Fitting a two-helix minibinder to an archaeal nucleotidyl transferase domain

A patch of oily side chains with a polar, charged border asks two things of a binder: it must shield the oily part from water without stranding the polar groups nearby. The target here, an archaeal polymerase nucleotidyl transferase domain-containing protein, offered such a site to a 69-residue minibinder. All structures and binding effects below were computed, not measured.

Target sequence: MPAILNLSLIKNKLKNLFSDKKVIDIILFGSAIKGKLIPGDVDIAAILYEKPSKEFLEKINSIKGFHISVITAKEFFINSPSIIHTLIREGYSLKNKKFISENFRFSNKVMYNYVLTSLSPSNKVRLVNILRGKRGEKGIVESNNGKWVANQVFISPLNSEKIFDELFDNFKVNFNKKDVLIH

Starting binder: MSLEELLRRSFAGLRNLLKALLDRADREYRENPGMTEEQYRQKKHRAAKLIWNGLWRVADAIEELKRQQ

The two are predicted to dock like this:
């Protein structure tokens, strides 16, 4: 479940979509799911049984605070627009209260591989202490349910991605990210 | 196998099943004068719902479709 989102408030604001018989599901995605709600609209996709009427489109345009994409089930599977890959990888179903990826029996994780060569000796020590901890204290990798897989390589849950991105950017660390699937 | 490849293969299975179910509904409507337009639309909606639920239980959805055939 997204840690910083008020799901009850979101569901209340979207209640007219949830009650609509043409709506199969409502999927949260984008920056809201990735750990921080940035000022601006919340990204959702409304999944429909059939093509939306003009009245339906007018209804969703009146809903404030959301950027609402409309996708039929046929479009989702058969004529898959590019957004579908994003939804499968990171989408959270409000109706099923689960990430879409969970139903493929996989956990989406992000693998970080970084190098310390650009850092001063003092900043190297500071960064390592933050990531790994010191003297019995947990570092932020372990504190955010991450796992080390090698000396400068760790795997993080998707919902902690922004924490590590911001840390590495602040320290000006050279790093790369790779989406990984964990059984 | 990469995440993209694994998702693509699983997704293609759901896509192919939905396509087959929709094509079957189209053929039945075309060939059965007793089927109303509402029955036809509901058959397509049931197919869409079944396959959408398949994202949540892929193995179970595939097994259910096999039993219906």
């Amino acid at each position: 479940m997204p840690a910083i989102l008020n799901l009850s408030l979101i569901k209340n604001k979207l209640k007219n979509l949830f009650s609509d018989k043409k709506v199969i599901d409502i999927i949260l995605f984008g920056s809201a799911i990735k750990g921080k709600l940035i000022p601006g609209d919340v990204d959702i996709a409304a999944i429909l049984y059939e093509k939306p009427s003009k009245e339906f489109l007018e209804k969703i345009n009146s809903i404030k605070g959301f950027h609402i994409s409309v996708i039929t089930a046929k479009e989702f599977f058969i004529n898959s627009p590019s957004i579908i890959h994003t939804l499968i990888r990171e989408g959270y179903s409000l109706k099923n209260k689960k990430f879409i990826s969970e139903n493929f029996r996989f956990s989406n994780k992000v693998m970080y591989n970084y190098v310390l060569t650009s850092l001063s000796p003092s900043n190297k020590v500071r960064l390592v202490n933050i990531l790994r901890g010191k003297r019995g204290e947990k570092g932020i990798v372990e504190s955010n349910n991450g796992k080390w897989v090698a000396n400068q390589v760790f795997i993080s849950p998707l919902n902690s991605e922004k924490i590590f991105d911001e840390l590495f950017d602040n320290f000006k660390v050279n790093f790369n990210k790779k989406d990984v699937l964990i059984h | 196998m990469s995440l993209e490849e694994l998702l693509r293969r699983s997704f293609a299975g759901l896509r192919n099943l939905l396509k087959a179910l929709l094509d079957r509904a189209d053929r039945e409507y075309r060939e059965n004068p007793g089927m109303t337009e509402e029955q036809y639309r509901q058959k397509k909606h049931r197919a869409a719902k079944l396959i959408w639920n398949g994202l949540w239980r892929v193995a179970d959805a595939i097994e259910e479709l096999k039993r219906q055939q």

The binder's first helix lay across target Phe76, Phe77, Ile78, Ile88 and Phe104. Its second shared that patch and reached toward target Asp25, Glu50 and Lys98. Each candidate made one or more swaps in the running best, initially this starting binder, and was compared with it.

The first candidate, Leu14→Val in the first helix, was predicted to be very harmful. The leucine had rested against target Phe77, and with valine no reliable complex emerged. The shorter side chain may have fallen short of the ring, and valine also suits helices less well.

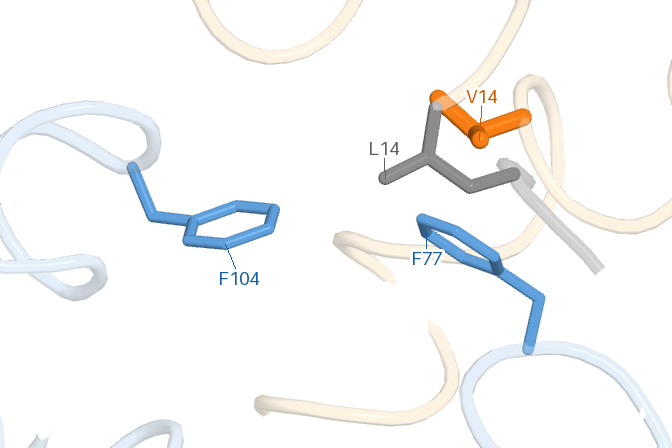
Leu14→Val near target Phe77 and Phe104, with the old side chain gray, the new one orange and target residues blue. Dashes in these pictures mark polar contacts in a single prediction; some don't hold up in repeat predictions, and the text doesn't count them.

Lys49→Glu, in the second helix, was predicted to be harmless but no improvement, and was not kept. Both side chains leaned on target Tyr49, suggesting that this contact cared little about charge.

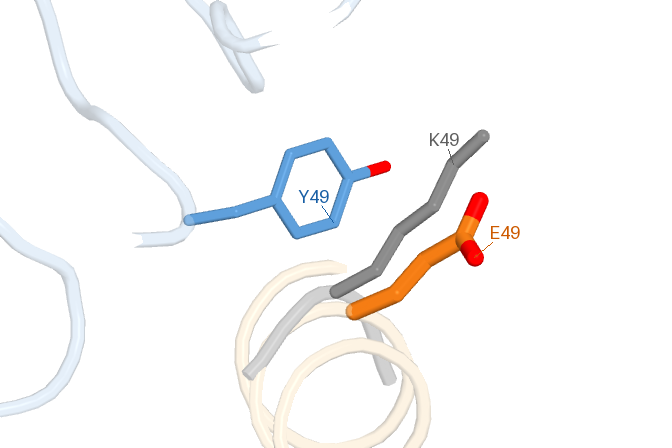
Lys49→Glu beside target Tyr49, with the old binder overlaid on the new pose.

Together, Leu3→Phe, Phe11→Tyr and Trp56→Phe were predicted to be helpful and gave a new running best. Binder Phe3 added target Phe106 to its contact with Leu181. Binder Tyr11 preserved the old ring's packing while its hydroxyl hydrogen-bonded to the backbone of target Phe76. Binder Phe56 stayed against target Ser93, Asn96, Lys98 and Ile100 but left Asn103. No single swap could be credited.

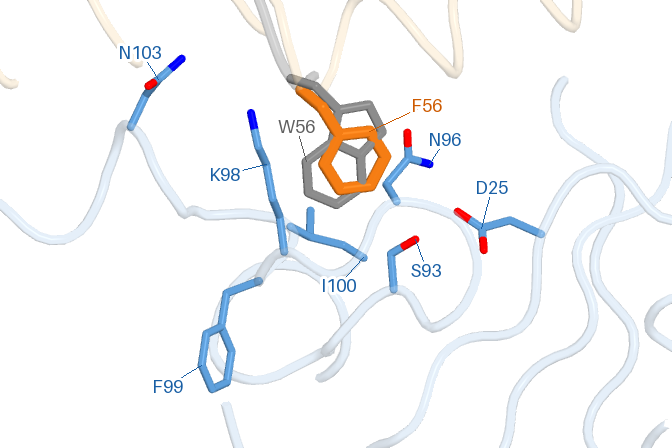
Trp56→Phe among target Ser93, Asn96, Lys98, Ile100 and Asn103.

Reversing just one of these, Phe56→Trp, was predicted to be very harmful. The larger ring kept the same neighbors and added target Phe99 and Asn103, so the contacts did not explain the loss. Phenylalanine stayed.

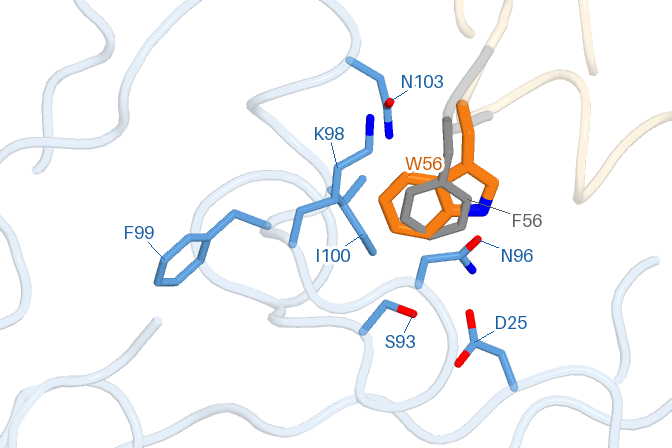
Phe56→Trp near target Lys98, Phe99, Ile100 and Asn103.

The candidate with Arg41→Asp, Trp52→Arg and Leu55→Ile was predicted to be severely harmful and had no credible bound arrangement. Binder Arg41 had formed a salt bridge with target Glu50, which aspartate might repel. Binder Trp52 had hydrogen-bonded to target Asp25 amid Ile24, Ile27 and Ile47, sharing target Phe76 and Phe77 with binder Leu55. Putting a charge in such oily surroundings was plausibly part of the cost.

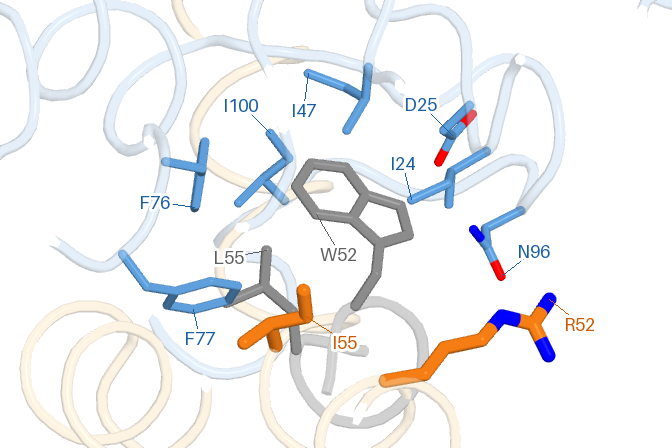
Trp52→Arg and Leu55→Ile overlaid on the earlier pose, near target Asp25, Ile47, Phe76 and Phe77.

Leu22→Glu, Ala48→Met and Trp52→Val were also predicted to be very harmful, leaving the binder's placement uncertain. Valine could supply neither tryptophan's broad face nor its hydrogen bond. However, the other swaps may have contributed, by disturbing binder Leu22's contact with target Lys74 or adding bulk where binder Ala48 had only grazed the surface.

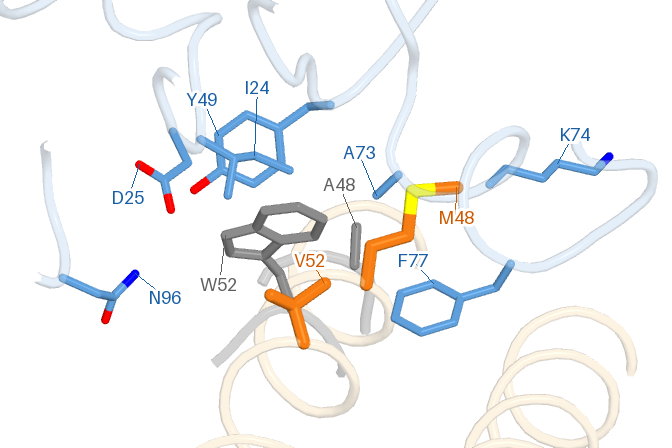
Trp52→Val and Ala48→Met overlaid on the earlier pose, near target Ile24, Asp25, Tyr49 and Ala73.

Next came Phe56→Trp, Ala59→Leu and Lys66→Asn, which were predicted to be helpful and were carried forward. Positions 59 and 66 had lacked steady partners, but now leucine met target Ile100 and asparagine hydrogen-bonded to target Glu102. Binder Asp60 and Glu63 gained salt bridges to target Lys98, although some packing elsewhere was lost. Since tryptophan alone had fared badly, its value apparently depended on the accompanying swaps, or they outweighed its cost.

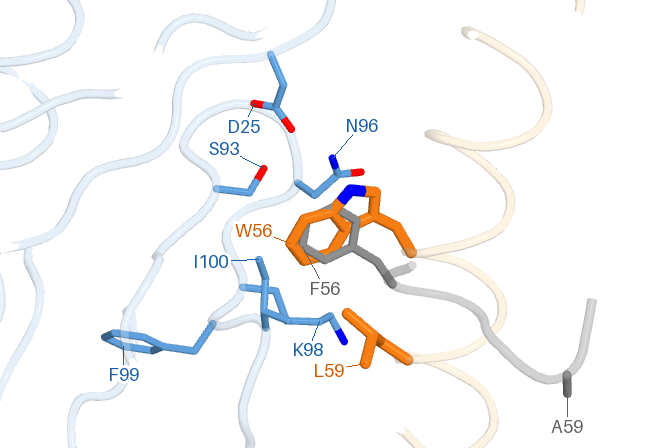
Phe56→Trp and Ala59→Leu near target Ser93, Asn96, Lys98 and Ile100.

Combining Tyr11→Phe, His45→Arg and Trp56→Phe was predicted to be harmful. Arginine turned a hydrogen bond with target Glu50 into a salt bridge, and position 56 kept its partners. Position 11 lost its hydrogen bonds to target Ser80 and the Phe76 backbone, making the missing hydroxyl a reasonable suspect.

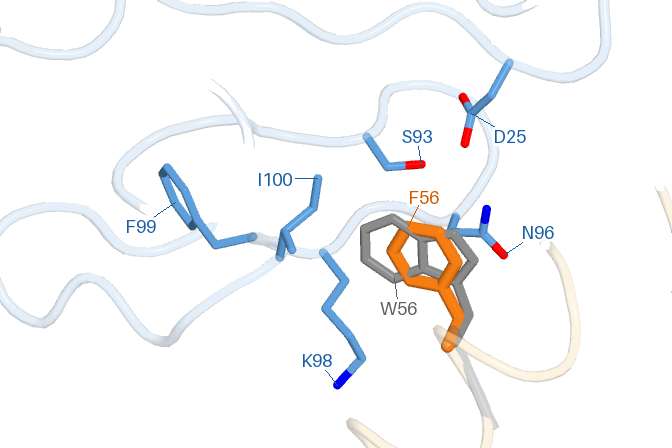
Trp56→Phe beside target Ser93, Asn96, Lys98 and Ile100.

Lys19→Ser, Lys49→Met and Trp56→His were predicted to be highly harmful, with no dependable model of the complex. The lysines had lain against target Ile78 and Tyr49, respectively. Serine and histidine may have covered too little of the surface that their larger predecessors had occupied.

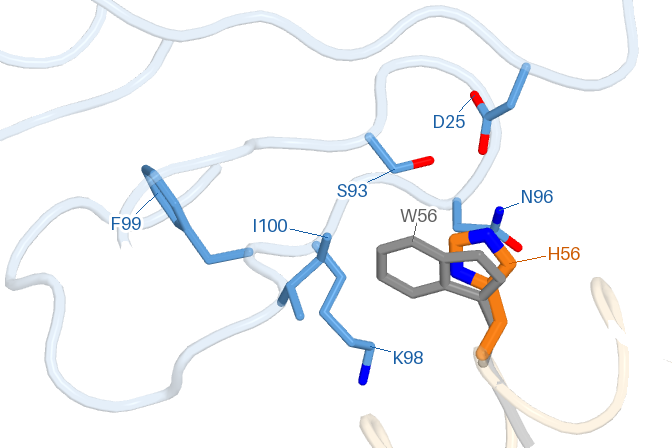
Trp56→His overlaid on the earlier pose, near target Ser93, Asn96, Lys98 and Ile100.

A candidate bearing Arg41→Val, Lys49→Thr and Leu59→Val was likewise predicted to be very harmful and could not be placed reliably. The old residues had engaged target Glu50, Tyr49 and Ile100. Each replacement was shorter and branched next to the backbone, which probably cost both reach and helix stability.

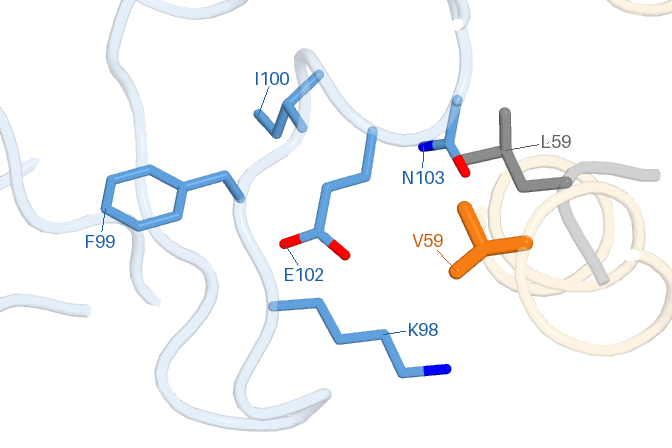
Leu59→Val near target Lys98, Ile100 and Asn103.

The swaps Leu18→Tyr, Lys19→Leu and Trp56→Tyr were predicted to be harmful. Binder Tyr18 added contacts with target Ala73 and Lys74, and position 19 still touched target Ile78. Binder Tyr56 hydrogen-bonded to target Asp25 but left Ser93 and Asn96, while binder Glu63 lost its salt bridge. The new contacts seemingly did not repay the losses.

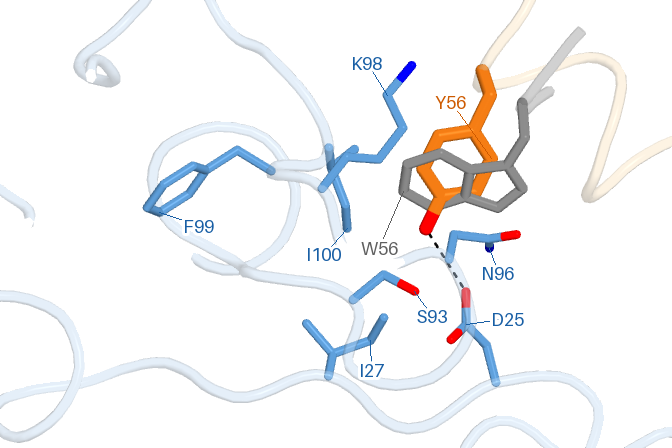
Trp56→Tyr among target Asp25, Ser93, Asn96, Lys98 and Ile100.

Taken together, Leu18→Lys, Leu22→Met and Asn66→Ser were predicted to be severely harmful, and no convincing complex resulted. Binder Leu18 had covered target Phe77 and Ile78, an unpromising place for a charge. The other swaps also put contacts with target Lys74 and Glu102 at risk.

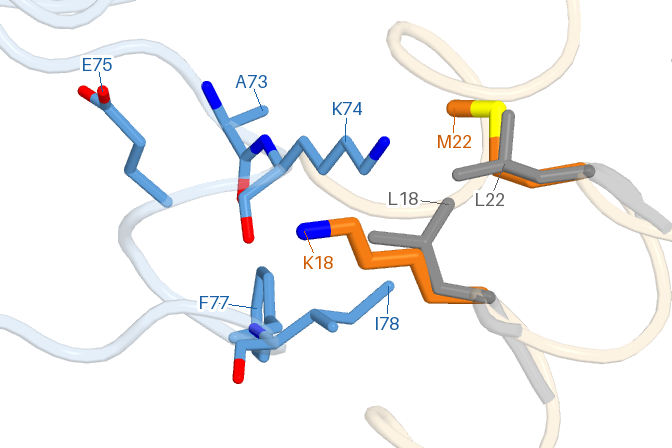
Leu18→Lys and Leu22→Met overlaid on the earlier pose, near target Lys74, Phe77 and Ile78.

Phe3→Trp, Leu18→Tyr and Ile51→Val were predicted to be harmless, leaving the running best unchanged. Position 3 moved from target Ser101 and Glu102 to Phe104, and valine still reached target Phe77. Tyrosine again spread onto target Ala73 and Lys74 as binder Leu22 lost the latter, so gains and losses may have canceled.

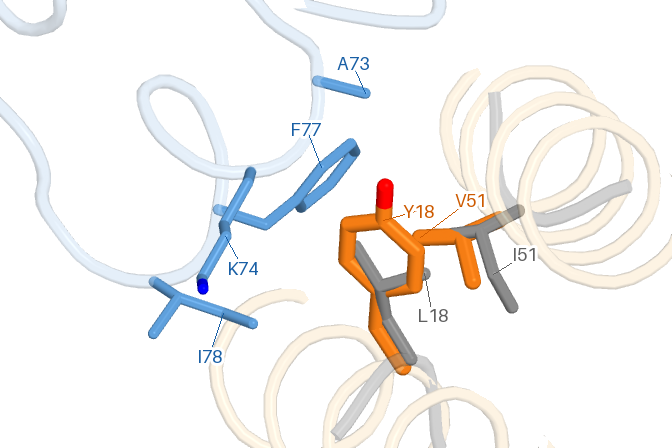
Leu18→Tyr and Ile51→Val near target Ala73, Lys74, Phe77 and Ile78.

On its own, Leu7→Phe was predicted to be helpful, and it joined the running best. The leucine had been touching target Ile100 and Ser101, whereas the ring settled among target Ile88, Phe104 and Phe106, probably a better match for a broad, oily side chain. Nearby, binder Glu4 gained packing with target Phe106 and hydrogen bonds to Ser107.

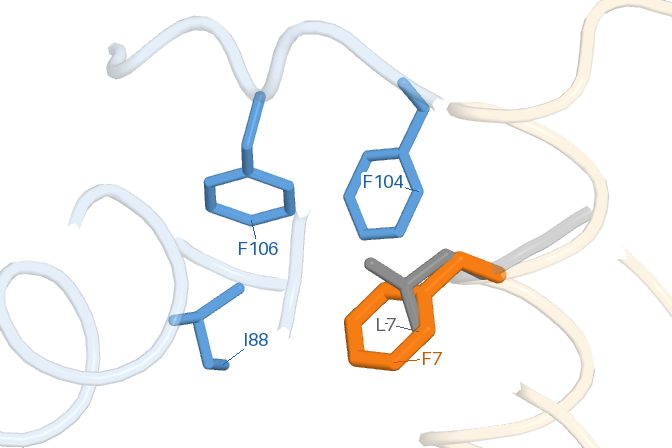
Leu7→Phe among target Ile88, Phe104 and Phe106, with the old binder overlaid on the new pose.

The combination of Arg15→Phe, Trp56→Thr and Asn66→Leu was predicted to be very harmful and gave no trustworthy binding geometry. The arginine had stretched over target Phe77, Ile78 and Ile182, and the asparagine had by now hydrogen-bonded to target Asn103. Losing either, or the large ring at position 56, could have contributed.

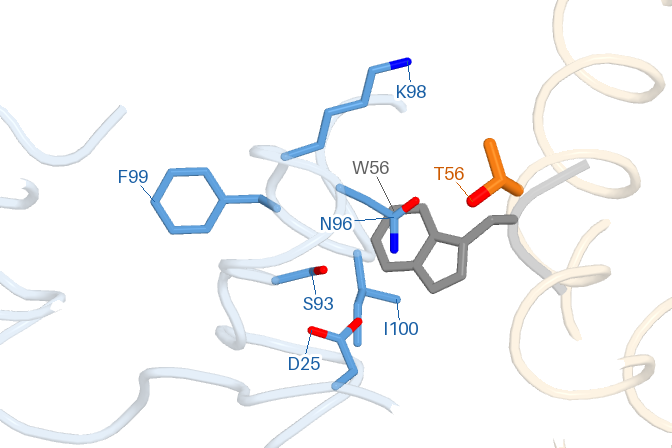
Trp56→Thr overlaid on the earlier pose, near target Ser93, Asn96, Lys98 and Ile100.

Ile62→Val, in the second helix, was predicted to be harmful. Isoleucine had only brushed target Asn103, and valine found no steady partner. Distant binder Glu4 also lost its hold on target Phe106 and Ser107, perhaps through a shift in seating, but the local contacts explained little.

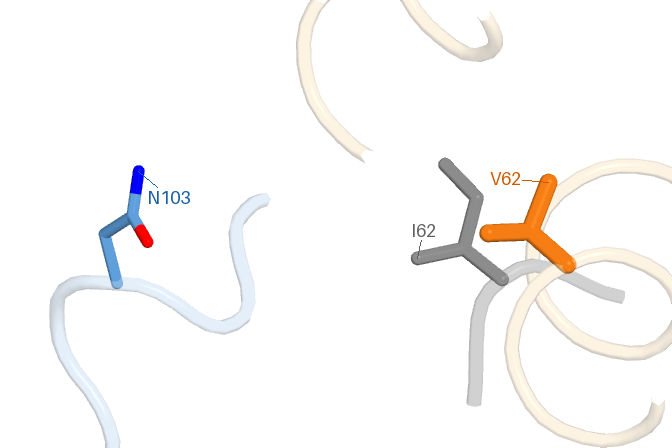
Ile62→Val beside target Asn103.

Introducing Arg15→His, Lys49→Ala and Asn53→Leu was predicted to be highly harmful. Histidine kept target Ile78 and hydrogen-bonded to the Phe77 backbone, but lost arginine's packing against target Phe77 and Ile182. Alanine still met target Tyr49, while leucine lost a glancing contact with target Lys95. Binder Glu4 and Phe7 parted from target Ser107 and Phe106, respectively, suggesting a less well seated first helix.

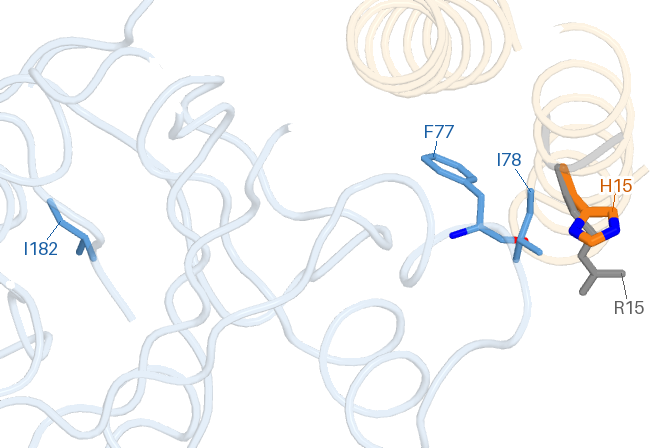
Arg15→His near target Phe77, Ile78 and Ile182.

Ile51→Tyr was predicted to be very harmful. Isoleucine had sat against target Phe77, and tyrosine left the binder without a well-defined position. Since valine had been tolerated here alongside other swaps, the ring was probably too bulky.

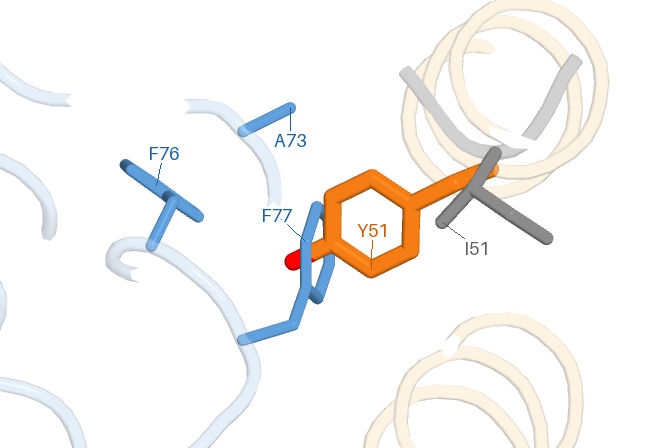
Ile51→Tyr overlaid on the earlier pose, near target Ala73, Phe76 and Phe77.

The overall best was the candidate that added Leu7→Phe, and it was predicted to bind far better than the start. It also carried Leu3→Phe, Phe11→Tyr, Ala59→Leu and Lys66→Asn, with tryptophan back at position 56.

Final binder: MSFEELFRRSYAGLRNLLKALLDRADREYRENPGMTEEQYRQKKHRAAKLIWNGLWRVLDAIEELNRQQ

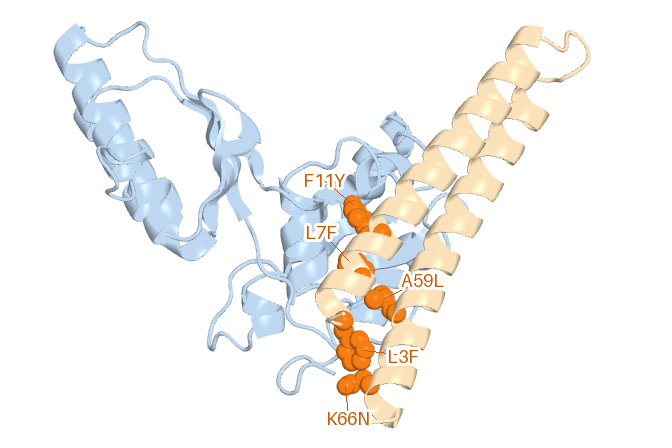
The final complex, with the target pale blue, the binder pale orange and side chains that differ from the start as orange spheres.

For this target, the predictions favored closely fitted nonpolar cover around target Phe76 and Phe77: leucine at binder positions 14 and 55, leucine or tyrosine at 18, and a compact aliphatic residue at 51. They favored phenylalanine at 7 against target Ile88, Phe104 and Phe106. Evidence from grouped swaps, and so less certain, supported binder Tyr11 and Trp52, whose rings both packed and hydrogen-bonded, along with the reach of binder Arg15 and Leu59. Position 56 did best with phenylalanine or tryptophan, depending on its neighbors, and the best design offered opposite charges to target Glu50 and Lys98. The predictions argued against shortening binder Leu14 or Ile62, against a bulky ring at 51 and, more tentatively, against charges at 18 or 52 and small side chains at 52 or 56.